The target was an AB hydrolase-1 domain-containing protein from wheat (Triticum). Its site combined a largely hydrophobic helical surface, a strand available for backbone pairing and a rim of charged residues.

Target sequence: MDELGLRGAVFLGHSMAGMIGCIASLARPDLFSHLVLVGASPRYINDDGYEGGFGRGEVDAMLGAIETDFTEWAPLFAETVVGVDHPAAVAKFAKQLAMMRPATALRVMRTVLTCDVRDVLPDVKAPCTIVHCTQDAVAPLAVARYMQHRLAGAFVA

Starting minibinder, 73 residues: SSEFIKEFKEKVENATPDELVDLLEEANKADKKDRIDAFLELVKKVAEAMKSDDPKFNYFDYTALFKIYLISS

All structures and changes in binding described here were computed rather than measured.

At the start, the binder's second helix formed salt bridges with target R101 and R107, while its third lay across target I20, I23, A24 and A27. Its fourth helix met target M100 and V108, and its terminal strand paired with target V10 and L12. Each variant was compared with the baseline, the best design up to that point. Residues belong to the binder unless assigned to the target.

## Variant 1

In a word, the prediction for F60A/D61Y/K67I was worse, and by a wide margin. F60 and D61 in the fourth helix had made no steady target contact, while loop residue K67 had shared a backbone hydrogen bond with target H14. The variant could not be placed reliably, leaving the cause unresolved.

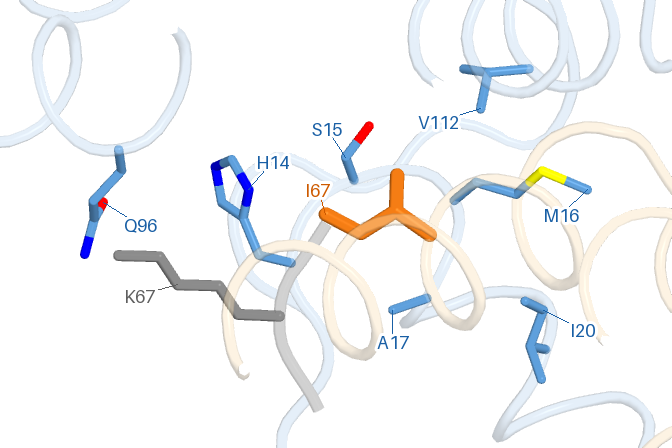
K67I overlaid on the earlier pose near target H14, M16 and A17, with the old side chain gray, the new one orange and target residues blue. The close-ups each come from a single predicted structure, whose polar contacts are dashed; the text follows the consensus of the predictions, so the two can differ.

## Variant 2

Engineered into the baseline, D18E/K51E/F60Y/L70F greatly loosened predicted binding. D18 had formed a salt bridge with target R101, K51 had hydrogen-bonded to the backbone of target L4, and strand residue L70 had rested against target L6 and F11. Phenylalanine may have crowded the strand, but no dependable pose emerged to show this.

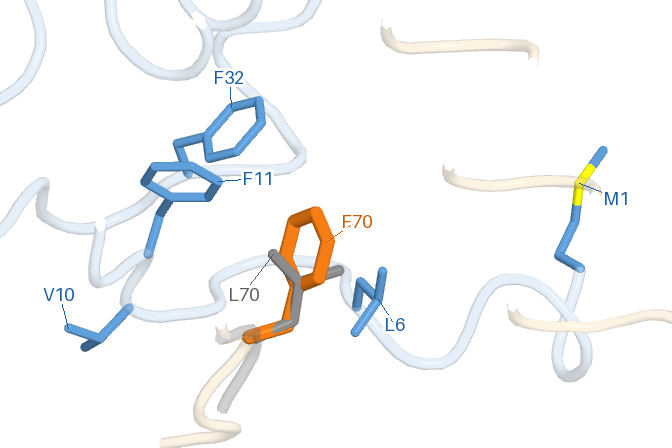
L70F beside target L6, V10, F11 and F32.

## Variant 3

For F39M/L70I, predicted binding was higher. In the third helix, M39 kept phenylalanine's contacts with target I20 and I23 and added target A24, while nearby R35 also reached target I23. I70 retained target L6 but lost target F11. Flexible methionine may have fitted the helical surface better than a rigid ring, although neither mutation was tested alone. Both entered the baseline.

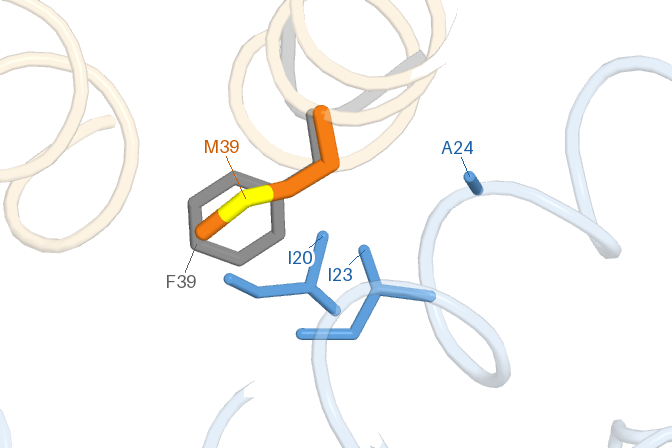
F39M beside target I20, I23 and A24.

## Variant 4

According to the prediction, M39I/A64M bound far worse than the baseline. M39 had covered target I20, I23 and A24, and A64 in the fourth helix had touched target Q96 and L97. Isoleucine, which branches close to the backbone, may have fitted poorly, but the new pose was too uncertain to implicate either mutation.

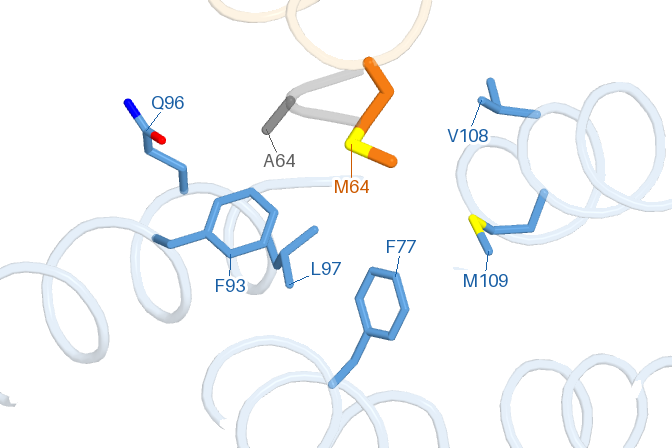
A64M overlaid on the earlier pose near target Q96, L97 and V108.

## Variant 5

The computed verdict on I36W/F66Q was far worse. I36 in the third helix had nestled against target I23, L26 and A27, and F66 in the fourth against target A17 and V108. No convincing complex resulted. Tryptophan's bulk or glutamine's polarity could each have disturbed these nonpolar patches.

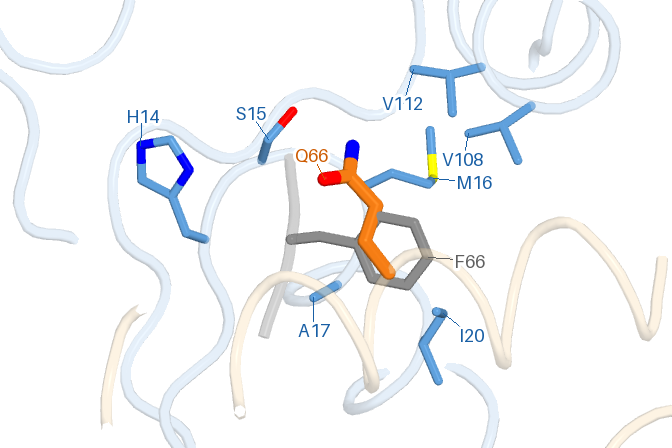
F66Q beside target A17, I20 and V108.

## Variant 6

Introduced alone, L65A weakened predicted binding. Leucine had reached from the fourth helix to target L97, V108 and M109, whereas alanine only grazed target V108. Neighboring F66 also lost target A17. A methyl group was probably too small to fill this hydrophobic space.

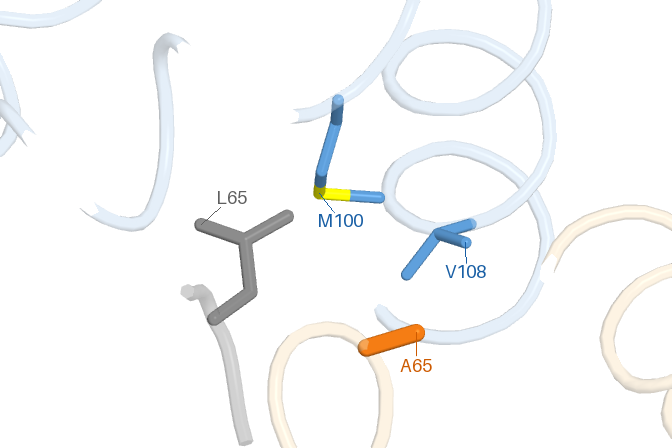
L65A near target M100 and V108, with the old binder overlaid on the new pose.

## Variant 7

With D22E/M50S/F60P/D61E, predicted binding rose. D61 had merely brushed target Q96, but E61 lay against target M100 and T104 and engaged target R101 through a salt bridge and a hydrogen bond to its backbone. P60 met target M99 and M100, where F60 had lacked a steady partner.

Position 22 lost its salt bridge to target R107 in this model, and position 50 stayed out of contact. Glutamate's extra reach at 61 and proline's compact ring plausibly supplied the gain, though neither was isolated. All four mutations were carried forward.

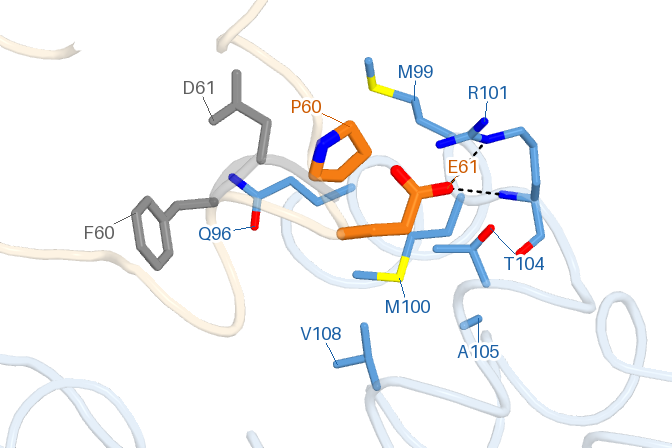
D61E and F60P near target M99, M100, R101 and T104, with the old binder overlaid on the new pose.

## Variant 8

The A64M variant was predicted to bind better than the baseline. Alanine had scarcely reached target V108, whereas methionine packed against both target M100 and V108, apparently filling spare hydrophobic space. The mutation was retained. This pointed to M39I as the likelier liability in variant 4, although the baseline had since changed.

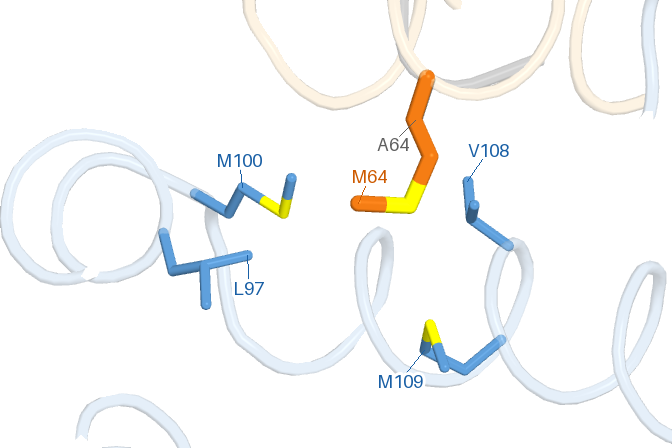
A64M beside target L97, M100, V108 and M109.

## Variant 9

Put briefly, V21D/L24S/E48H/L65I was predicted to be much worse. In the second helix, V21 and L24 had contacted target R107 and I20, respectively. E48 had met target L4, and L65 target V108. Making two hydrophobic contact residues polar was a plausible cost, but no trustworthy pose was available to confirm it.

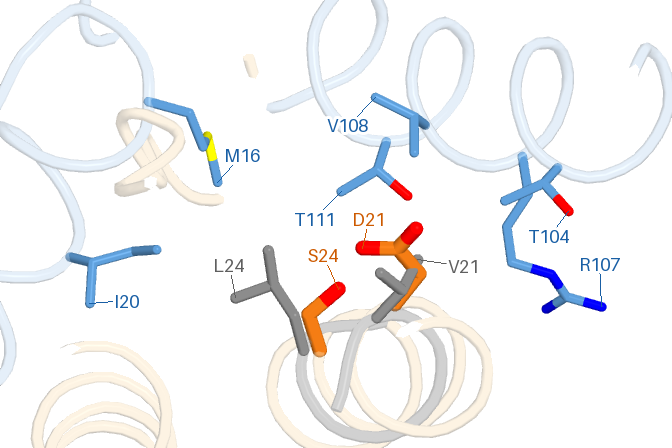
V21D and L24S overlaid on the earlier pose near target I20, R107 and T111.

## Variant 10

Built into the baseline, K44L/K67N sharply reduced predicted affinity. Position 44 in the third helix lost its faint contacts with target L4 and L6, while N67 preserved lysine's interactions with target H14. The larger changes lay elsewhere and may have explained the decline: E61 lost both bonds to target R101, and M64 left target M100.

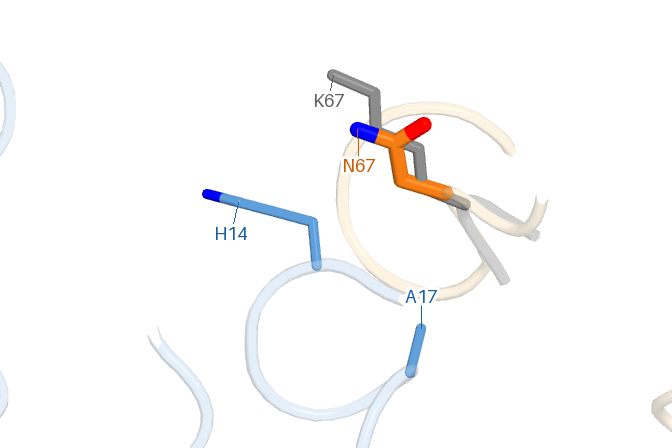
K67N beside target H14 and A17.

## Variant 11

For N14K/N28L/L65A, modelled binding was lower. Loop position 14 stayed out of contact, and L28 packed against target M16, which asparagine had only skimmed. A65 still touched target V108, while V43 exchanged target A24 for target F32. These contacts did not clearly explain the loss, but it agreed with the result for L65A alone.

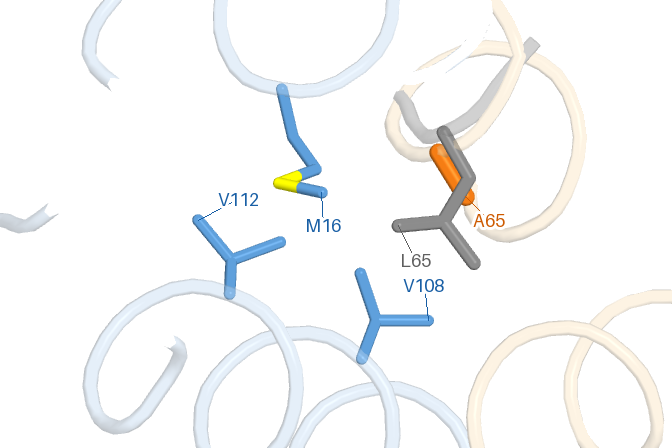
L65A beside target M16, V108 and V112.

## Variant 12

According to the prediction, K67N alone bound worse than the baseline. The backbone hydrogen bond and packing with target H14 survived, but E61 again lost both bonds to target R101, and S72 lost its hydrogen bond to the backbone of target G5. Lysine therefore seemed to support the interface indirectly, perhaps by shaping the loop between helix and strand.

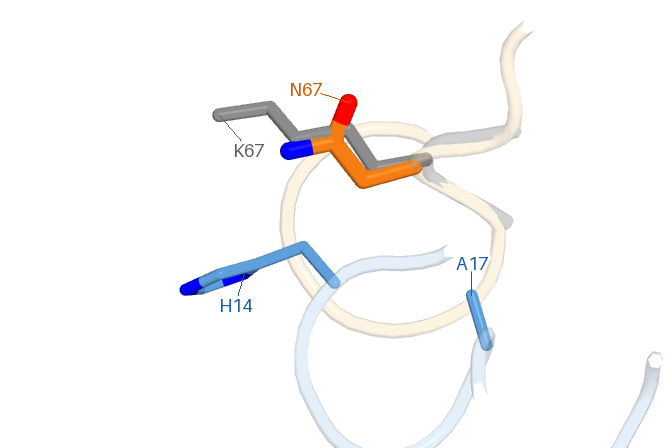
K67N with target H14 and A17.

## Variant 13

The prediction for M39K/K51W came down to two words: far worse. M39 had occupied the patch formed by target I20, I23 and A24, and K51 had bonded to the backbone of target L4. Burying a charge at 39 would be costly, but the variant had no reliable pose, and tryptophan may also have contributed.

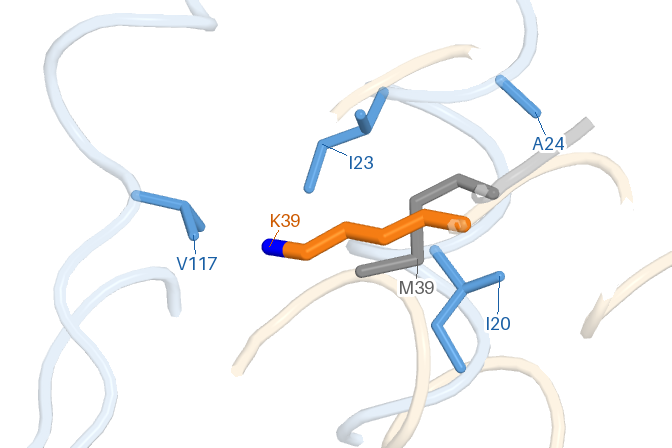
M39K overlaid on the earlier pose near target I20, I23 and A24.

## Variant 14

Added to the baseline, L24A/M39Y greatly weakened predicted binding. Alanine gave up leucine's contact with target I20. Y39 touched target I20 and I23 but missed target A24, as the original phenylalanine had, and L65 lost target V108. Both mutations may have left the hydrophobic surface less well covered.

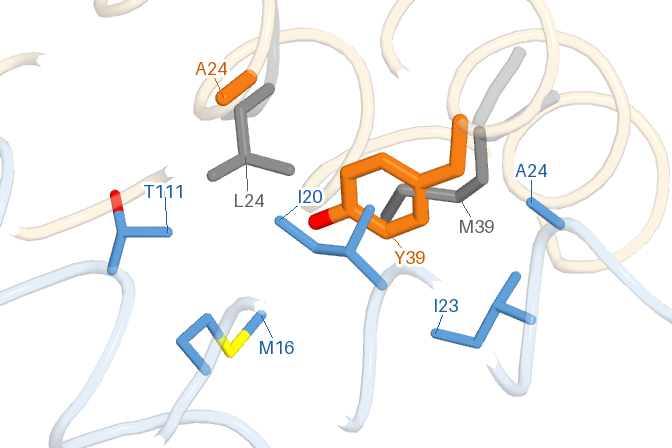
M39Y and L24A beside target I20, I23, A24 and T111.

## Variant 15

With E61R/M64Q/F66Y, expected binding fell steeply. R61 lost all of glutamate's contacts, plausibly through repulsion by target R101. Polar Q64 kept target M100 but exchanged target V108 for target Q96. Y66 added target M16, A17 and V108 to its contact with target I20, yet this broader packing evidently did not compensate.

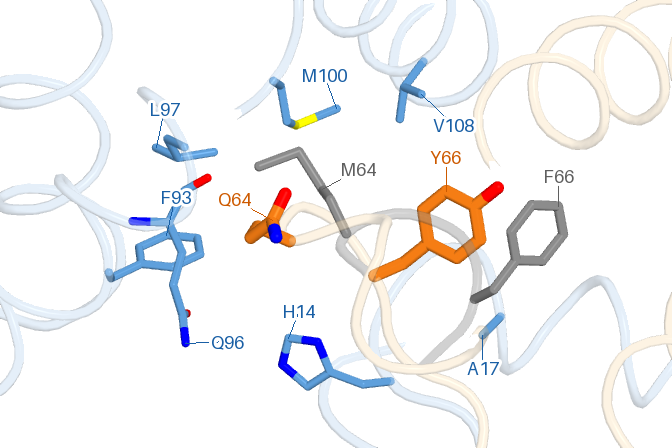
F66Y and M64Q near target A17, Q96, M100 and V108, with the old binder overlaid on the new pose.

## Variant 16

The K44E/K67L/I70L variant was computed to bind far worse than the baseline. K44 had lightly touched target L4 and L6, K67 had engaged target H14, and I70 had lain against target L6 and F11. The new arrangement was too uncertain to interpret, although replacing K67 again accompanied a decline.

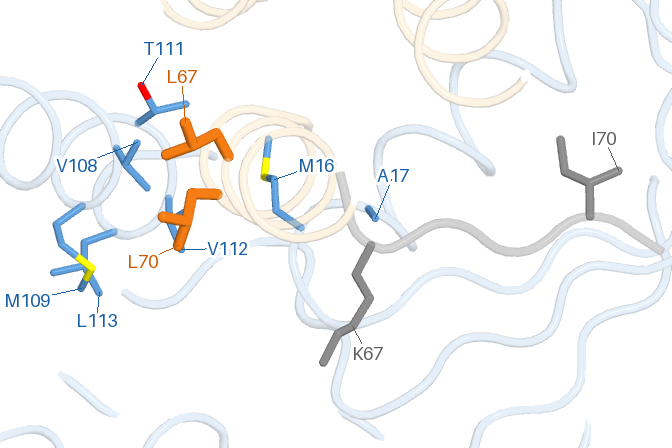
I70L and K67L overlaid on the earlier pose, with target M16, A17, V108 and V112.

## Variant 17

In a word, D18V/K51R/Y69M/I71V was worse in the prediction. V18 could not keep aspartate's salt bridge to target R101, and E61 lost its own as well. R51 still bonded to the backbone of target L4. The strand remained paired with target V10 and L12, but M69 lacked tyrosine's packing against the latter. Lost charge pairing, lost packing or both could have been responsible.

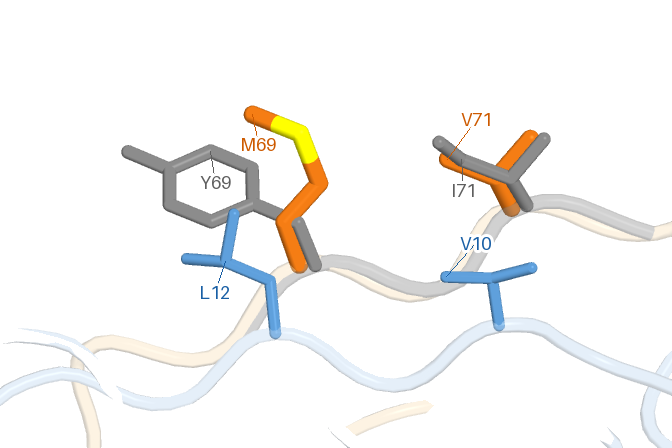
Y69M and I71V beside target V10 and L12.

## Variant 18

Engineered into the baseline, E61L/I68F loosened predicted binding. L61 packed against target L97, M100, A105 and V108 but forfeited both bonds to target R101, while P60 and M64 lost target M100. In the strand, F68 kept isoleucine's partners, target F11 and A17. Hydrophobic contact at 61 seemed a poor substitute for charge pairing, though I68F may have shared the cost.

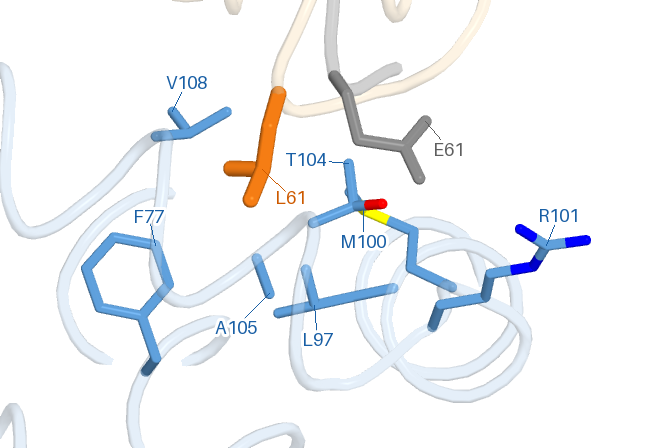
E61L beside target L97, M100, R101, A105 and V108.

## Variant 19

For V21I/K44L/S52K, predicted binding was higher. I21 kept valine's contact with target R107 and added target V108. L44, like lysine, only brushed target L4 and L6, and position 52 in the third helix remained out of contact. Elsewhere, V43 gained target F32 and M64 gained target M109. Isoleucine's extra carbon offered the most direct explanation, but it was not tested separately. All three mutations were kept.

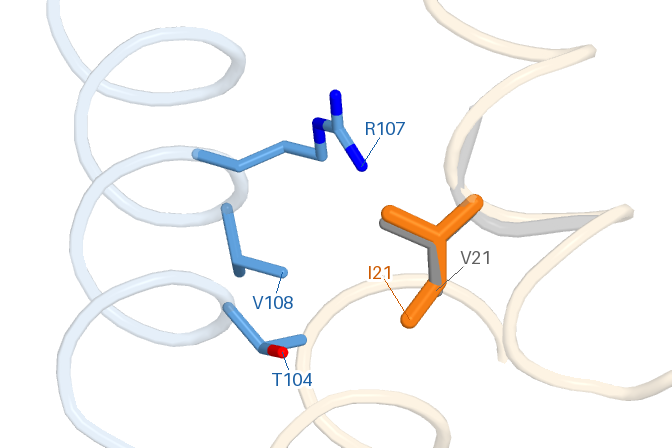
V21I beside target T104, R107 and V108.

## The resulting design

Variant 19 was the best design overall, with a confidently modelled interface and far better predicted binding than the start. It carried V21I/D22E/F39M/K44L/M50S/S52K/F60P/D61E/A64M/L70I.

Final sequence: SSEFIKEFKEKVENATPDELIELLEEANKADKKDRIDAMLELVLKVAEASKKDDPKFNYPEYTMLFKIYIISS

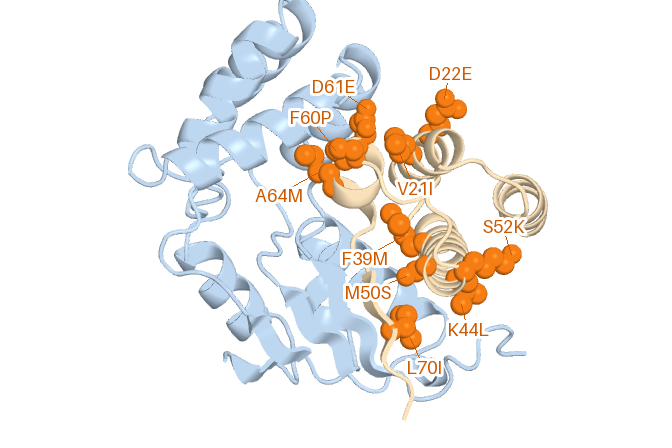
The whole final complex, with the target pale blue, the binder pale orange and side chains that differ from the start as orange spheres.

The predictions favored a closely fitted hydrophobic center. Single mutations gave the firmest evidence, preferring methionine at 64 and leucine at 65 over alanine near target V108. Combined mutations supported flexible methionine at 39 against target I20, I23 and A24, with nonpolar side chains at 21, 24, 36 and 66 and proline at 60.

At the rim, the favored design offered acidic side chains at 18 and 61 to target R101, and at 22 and 25 to target R107, all forming salt bridges in the final model. It kept lysine at 67 beside target H14, followed by a hydrophobic strand at 68 to 71 paired with the target's backbone.

The predictions disfavored shortening L65 or replacing K67. With less certainty about individual causes, they also disfavored charged, aromatic or beta-branched residues at 39, polar substitutions in the hydrophobic center, and removal of the acids facing target R101, even in exchange for more packing.